# Nanobody replacements against a Phytophthora ubiquitin-like domain-containing protein

The target is a ubiquitin-like domain-containing protein from Phytophthora.

Target sequence: MFDTTPPIIIEADPVHYVTLDMRLLNWSYLNFKFRTKTTTRLFAIKQQIQKQHGPVTDLKICKGHFSEANELKQDMMTLAEYGIEGAPEGEPDMVYLIHYDFKPEQHDNPLLLATEQS

Starting nanobody, numbered sequentially along the chain: QVQLQESGGGLVQAGGSLRLSCAKSGRTSSLYMVGWFRQAPGKEREFVAAIVMLTGFSNYADSVKGRFTILRDKGMNTAYLQMNSLEPEDTAVYYCAARLYGGGRSGNEVFWGQGTQVTVSS

Every structure and binding outcome here comes from prediction, not measurement.

## Design 1

Q: Would you expect L31N and Y101G to destabilise the binder–target complex?

A: No, the complex is predicted to be stabilised, and this design replaces the start as the incumbent. In CDR1, Leu31 has no lasting contact, whereas the amide of Asn31 hydrogen-bonds to the backbone of target Pro55. In CDR3, Tyr101 lies against target Pro104 and Glu105, while Gly101 only grazes the surface. The binder shifts, giving up contacts through its Tyr32 and Met33, and its Arg99 gains target Leu24, the Leu25 backbone and a salt bridge to Asp101. Either replacement could drive this resettling.

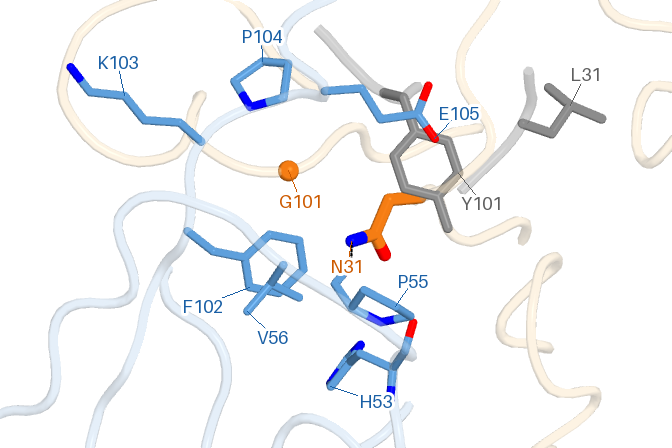
L31N and Y101G near target Pro55, Phe102 and Pro104, with old side chains gray, new ones orange and target residues blue. The close-ups each come from a single predicted structure, whose polar contacts are dashed; the description keeps to bonds found in a majority of the models.

## Design 2

Q: After R27I and N59Y, does binding go down?

A: Yes, predicted binding falls sharply. Position 27 in CDR1 has no steady contact either way. In CDR2, Asn59 hydrogen-bonds to the backbone of target Tyr29; the larger Tyr59 instead meets target Leu30 and hydrogen-bonds to His53. The binder moves, and its Asn31, Met33 and Phe57 each lose a contact, suggesting that the ring fits only at the expense of the wider interface.

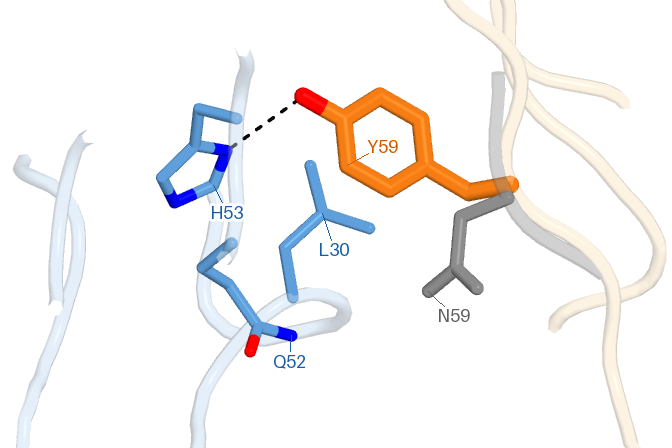
N59Y beside target Leu30, Gln52 and His53.

## Design 3

Q: Would you expect L54F and T55D to help this binder engage the target?

A: No, predicted engagement is about the same, so the incumbent stays. In CDR2, Phe54 rests on target His53, Gly54 and Pro55, which Leu54 only brushes. Asp55 still touches target Gln52 but lacks the hydroxyl with which Thr55 bonds to its backbone. Gains and losses may cancel.

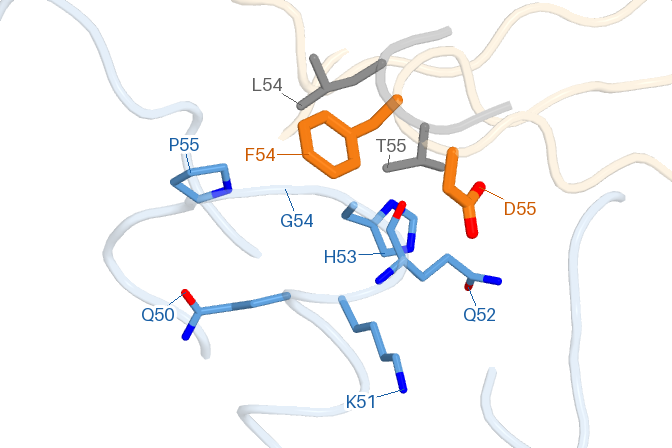
L54F and T55D along target Gln52 to Pro55.

## Design 4

Q: Would you expect T55L and N59V to destabilise the complex?

A: Yes, the complex is predicted to be much less stable. Both CDR2 side chains become hydrophobic: Leu55 meets target His53 and Gly54, and Val59 meets Leu30. Neither can make the former hydrogen bonds to the backbone of target Gln52 and Tyr29, and binder Phe57 loses target Phe32. Nonpolar contact seems a poor substitute here.

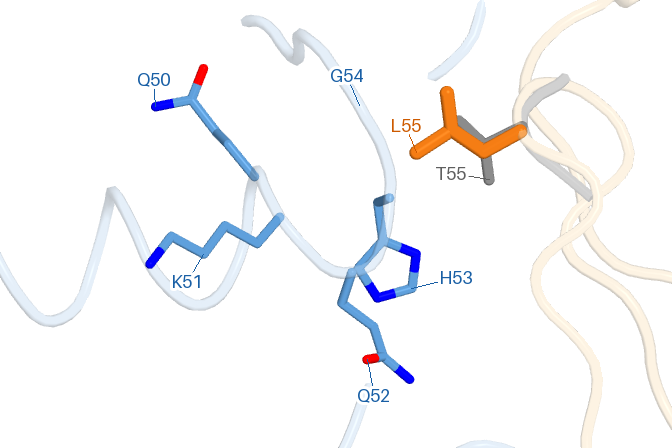
T55L beside target Gln52, His53 and Gly54.

## Design 5

Q: With N31L and N59W, does binding drop?

A: Yes, it is predicted to drop. Leu31 cannot keep the CDR1 hydrogen bond to target Pro55. In CDR2, Trp59 trades the bond to target Tyr29 for contact with Leu30 and His53. The binder docks differently, perhaps because it has lost polar anchors in both loops.

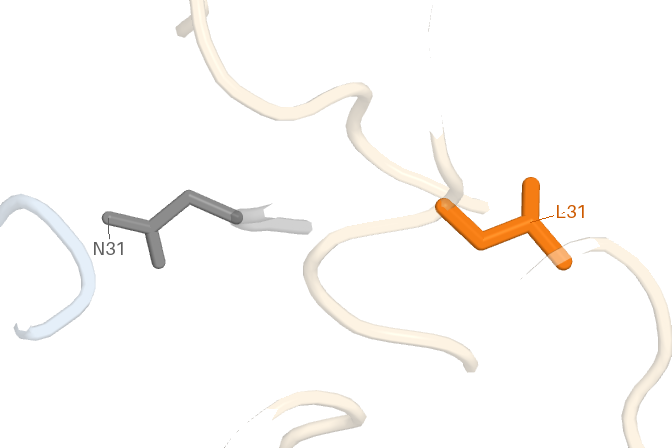
N31L, with no target residue close enough to draw.

## Design 6

Q: Should V52I, T55S and G102A help engagement?

A: No, they are predicted to hinder it greatly. In CDR2, Ile52 adds target Leu30 and Gln52 to valine's contact with His53. Ser55 keeps the hydrogen bond to target Gln52 but loses threonine's close fit. In CDR3, Ala102 loses the backbone-to-backbone bond that Gly102 makes with target Phe102. Glycine may allow a bend that alanine resists, though none of these replacements is tested alone.

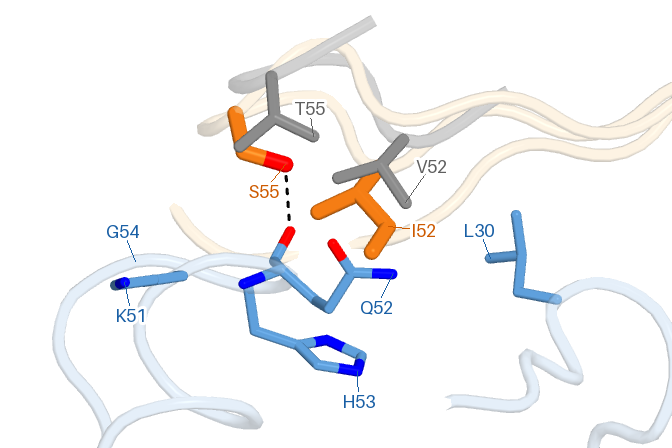
V52I and T55S near target Leu30, Gln52 and His53.

## Design 7

Q: Would R99Q, G102S and G104E destabilise the complex?

A: Yes, the modelled complex is less stable. All lie in CDR3. Gln99 keeps target Trp27 but loses arginine's other contacts, including the salt bridge. Ser102 bonds to target Asp101 instead of Phe102. Glu104 loses glycine's backbone hydrogen bonds to target Asn26 and Asp101, and brings a negative charge near that aspartate. The loop's backbone fit plausibly suffers.

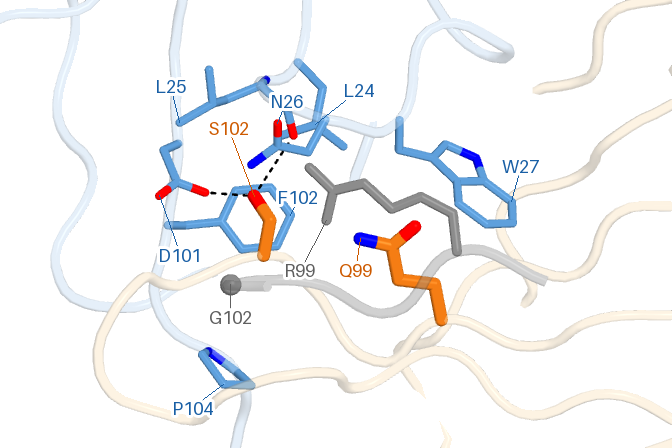
R99Q and G102S near target Trp27, Asp101 and Phe102.

## Design 8

Q: After F57Y and N59H, does binding go down?

A: Yes, predicted binding falls a long way. In CDR2, Phe57 sits against target Leu30, Phe32 and Gln52; Tyr57 loses Phe32, perhaps because its hydroxyl suits that nonpolar spot poorly. His59 only skims target Tyr29 and Leu30, without asparagine's hydrogen bond. Either loss could account for the result.

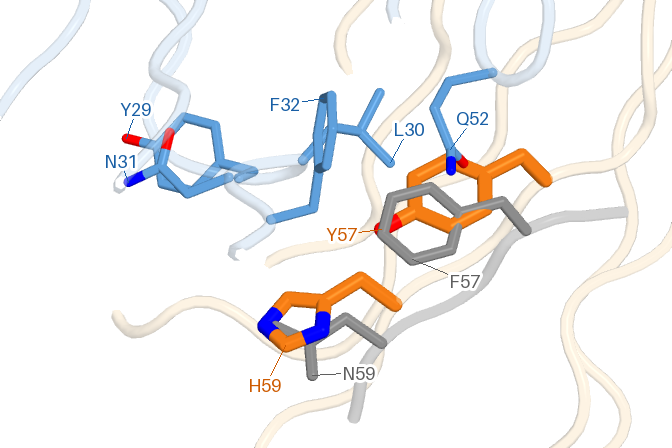
F57Y and N59H near target Tyr29, Leu30 and Phe32.

## Design 9

Q: Would you expect R99S and G101Y to help the binder engage?

A: No, predicted engagement is roughly level, and the incumbent stays. In CDR3, Ser99 keeps only target Trp27, while the restored Tyr101 ring meets Pro104. The binder shifts and its Asn31 lets go of target Pro55. Neither that hydrogen bond nor the Arg99 salt bridge appears indispensable, though the ring may compensate.

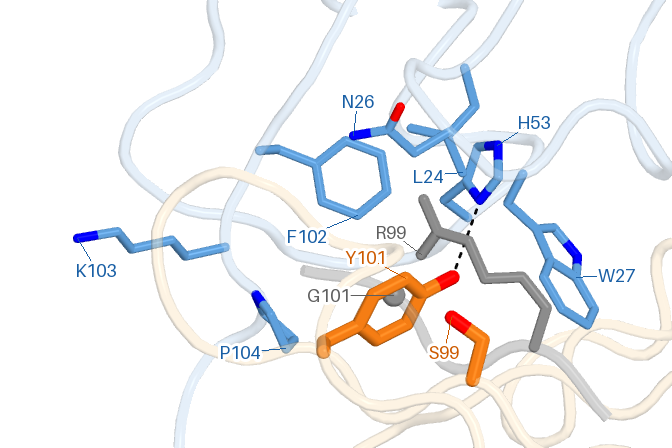
R99S and G101Y near target Trp27 and Pro104.

## Design 10

Q: Would N31L and R105S destabilise the complex?

A: Yes, it is predicted to be less stable. Leu31 again loses target Pro55. In CDR3, Arg105 touches target Phe66 but sits near the similarly charged Lys60; Ser105 removes the likely repulsion and makes no steady contact. The binder shifts, and new contacts through its Tyr32 and Val52 apparently fail to cover the losses.

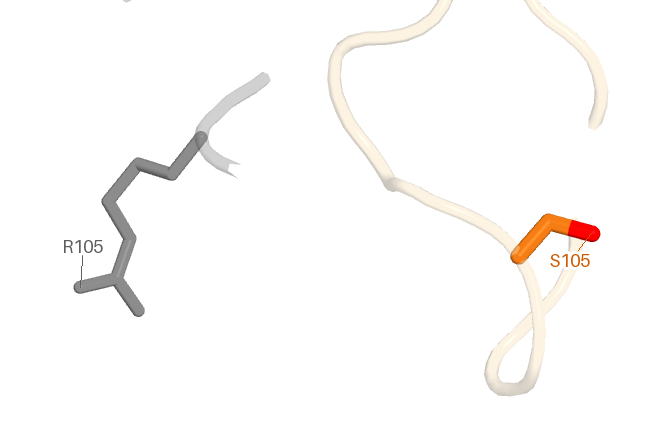
R105S, with no target residue near enough to show.

## Design 11

Q: With T55R and S58P, does binding decline?

A: Yes, predicted binding declines steeply, and no reliable docking emerges. In CDR2, a long, charged arginine replaces the compact Thr55 that fits target Gln52 and His53. Ser58 hardly meets target Leu30, but proline there could distort the backbone between binder Phe57 and Asn59. Both explanations are conjecture.

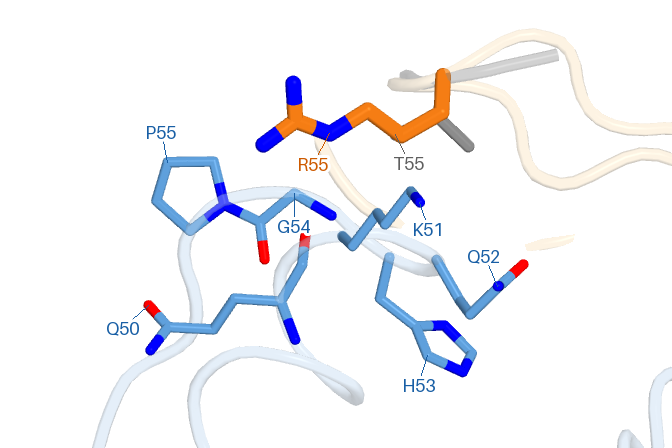
T55R overlaid on the incumbent's pose, near target Gln52 and His53.

## Design 12

Q: Should N31L and G104A help engagement?

A: No, they are predicted to hinder it. Leu31 forfeits the CDR1 bond to target Pro55, and Ala104 loses the CDR3 backbone bonds to target Asn26 and Asp101. The binder shifts, regaining some starting contacts through its Tyr32 and Met33. As with glutamate in design 7, a side chain at 104 may obstruct the loop's close approach.

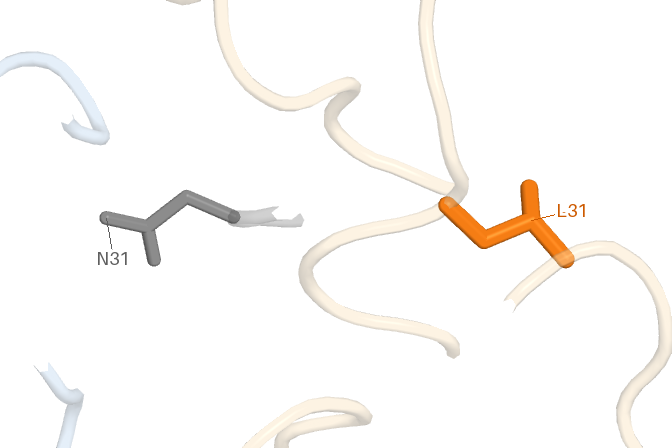
N31L, with no target residue within drawing range.

## Design 13

Q: Would you expect R27Y and V52R to destabilise the complex?

A: Yes, severely, according to the prediction, which finds no dependable arrangement. Arg27 in CDR1 has no steady contact to lose, whereas Val52 in CDR2 sits against target His53. Crowding and charge from arginine in this small hydrophobic position seem the likelier cause.

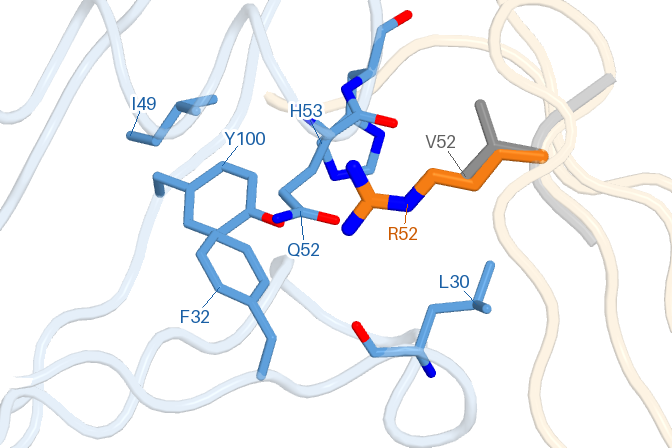
V52R overlaid on the incumbent's pose, near target Leu30, Phe32 and His53.

## Design 14

Q: After N31S, G35N and G102R, does binding go down?

A: Yes, it is predicted to weaken. In CDR1, the shorter Ser31 touches target Pro104 instead of bonding to Pro55, and Asn35 reaches Trp27 and Tyr29, which glycine scarcely can. In CDR3, Arg102 loses the backbone pairing with target Phe102. The added contacts seem not to repay the lost hydrogen bonds.

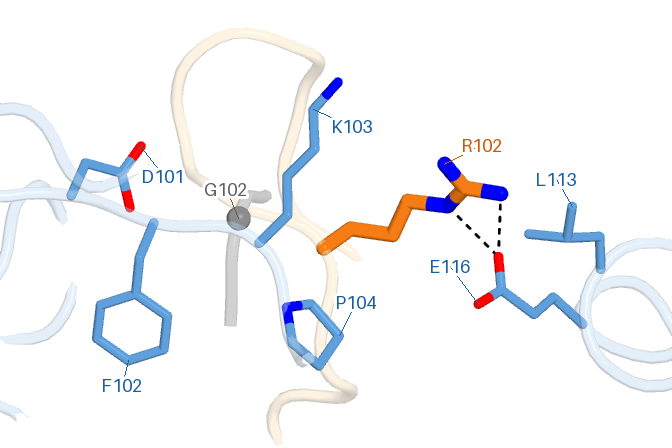
G102R near target Asp101, Phe102 and Pro104.

## Design 15

Q: Would you expect R99S, G103A and R105Y to help the binder engage?

A: Yes, they are predicted to help, and this design becomes the incumbent, carrying all three forward with Asn31 and Gly101. In CDR3, Tyr105 removes the positive charge near target Lys60, hydrogen-bonds to the Asp58 backbone, and lies across Asp58, Lys60 and Asp101 to Pro104. Where Gly103 barely reaches the target, Ala103 meets Leu25 and Asn26, and its backbone bonds to Asp101.

The binder shifts, its Gly104 releases target Asn26, and Ser99 retains only Trp27. The broad fit of the tyrosine ring and the added alanine methyl plausibly outweigh these losses, though their shares cannot be separated.

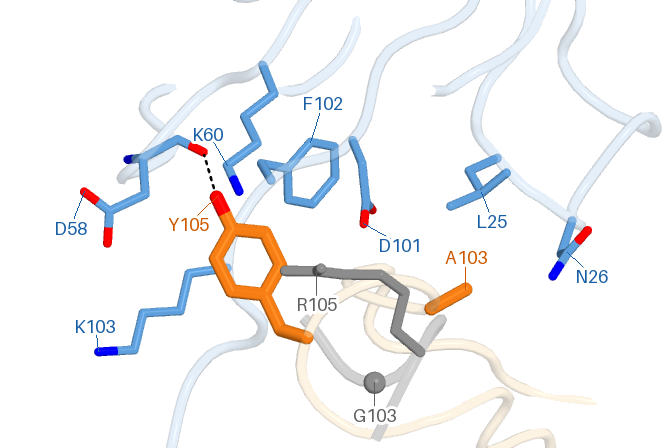
R105Y and G103A near target Leu25, Asn26, Asp58, Lys60 and Asp101.

## Design 16

Q: Would N31L and Y105S destabilise the complex?

A: Yes, the predicted loss is large, with no trustworthy docking. In the incumbent, Asn31 bonds to target Pro55 and, through its backbone, to Glu105. Leucine lacks the side-chain amide, and serine is too small to cover the patch beneath binder Tyr105. Weakening CDR1 and CDR3 together probably leaves too little support.

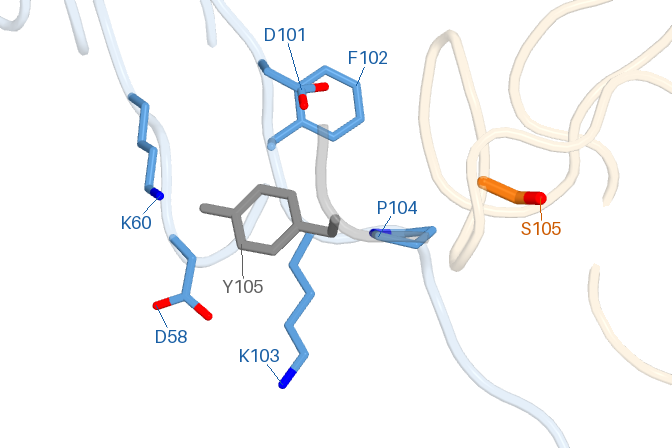
Y105S overlaid on the incumbent's pose, near target Asp58, Lys60 and Asp101.

## Design 17

Q: With F57Y and G101S, does binding drop?

A: Yes, predicted binding drops sharply, and the binder's placement becomes uncertain. Tyr57 again adds a hydroxyl where CDR2 meets target Leu30 and Phe32, echoing design 8. Gly101 in CDR3 has only glancing contacts, so serine may alter the loop's shape, although tyrosine there is tolerated in design 9.

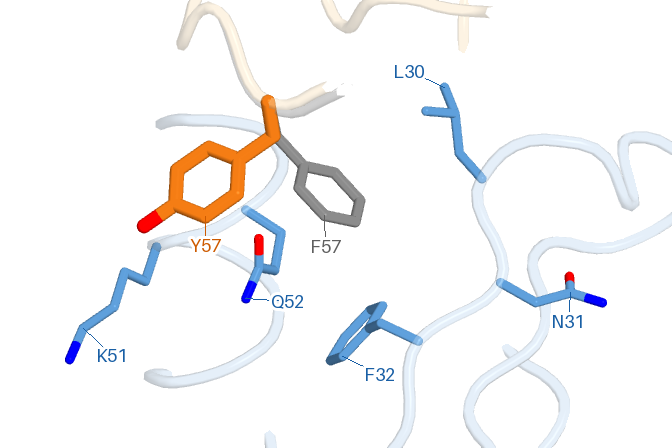
F57Y overlaid on the incumbent's pose, near target Leu30, Phe32 and Gln52.

## Design 18

Q: Should S29K, F57M and G101N help engagement?

A: No, they are predicted to hinder it badly. In CDR1, Lys29 reaches target Leu113, whereas serine only skims Glu105 and Glu116. Met57 keeps phenylalanine's partners in CDR2, and Asn101 in CDR3 just brushes target Pro104. These contacts explain little. More telling, perhaps, the binder shifts and its Ser30 and Asn31 lose their hydrogen bonds to target Glu105 and Pro55.

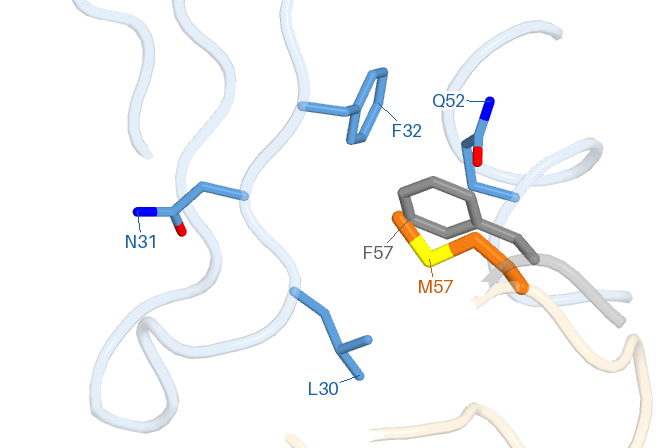
F57M beside target Leu30, Phe32 and Gln52.

## Design 19

Q: Would you expect R27S, T28I and S30R to destabilise the complex?

A: No, predicted stability is about the same, and the incumbent stays. In CDR1, Arg27 touches target His107, Thr28 grazes His107 and Leu113, and the Ser30 backbone bonds to Glu105. None of the replacements makes a steady contact. Binder Asn31 also loses its bond to target Glu105, while Ser29 gains contact there. This edge of the interface appears forgiving.

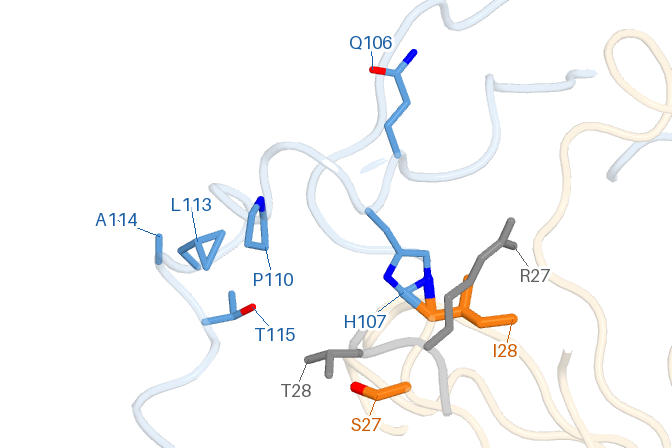
R27S and T28I near target His107 and Leu113.

## What this target wants

The best overall is design 15, which carries L31N, R99S, Y101G, G103A and R105Y. It is predicted to bind far better than the start, with a confidently modelled interface.

Final sequence: QVQLQESGGGLVQAGGSLRLSCAKSGRTSSNYMVGWFRQAPGKEREFVAAIVMLTGFSNYADSVKGRFTILRDKGMNTAYLQMNSLEPEDTAVYYCAASLGGAGYSGNEVFWGQGTQVTVSS

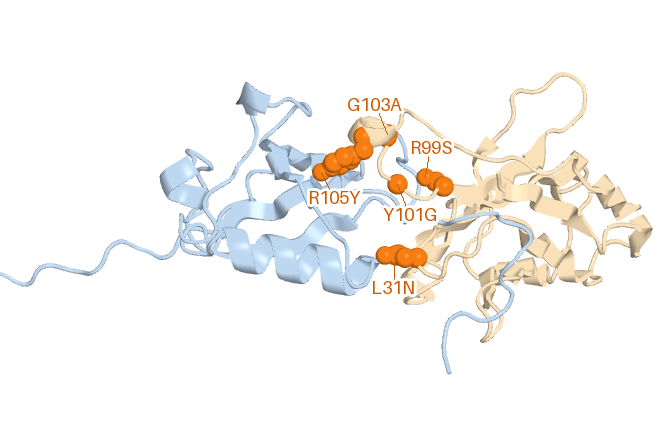
The whole final complex, with the target pale blue, the binder pale orange and side chains that differ from the start as orange spheres.

The predictions favor a hydrophobic centre surrounded by hydrogen bonds to the target's backbone. Binder Met33, Phe37, Phe47, Ala50 and Val110 together cover target Leu24, Trp27, Tyr29 and Leu30; these positions are never varied, so their role is inferred from contacts alone.

In CDR2, the predictions favor a small hydrophobic Val52 against target His53 and a plain aromatic Phe57 against Leu30 and Phe32. Compact polar side chains bond to the target's backbone: Thr55 to Gln52 and Asn59 to Tyr29. In CDR1, Asn31 does the same for target Pro55, while positions 27, 28 and 30 tolerate change.

In CDR3, the favored pattern is Gly102, Ala103 and Gly104, small enough to bring their backbone to target Asp101 and Phe102, followed by Tyr105 across the patch around Asp58 and Lys60. Serine suffices at 99, and the best design keeps glycine at 101.

The predictions argue against replacing Asn59 or Phe57, adding side chains at 102 or 104, returning leucine to 31, shrinking Tyr105, or placing arginine at 52 or 55. Because replacements always come in groups, the warnings that recur across designs carry the most weight.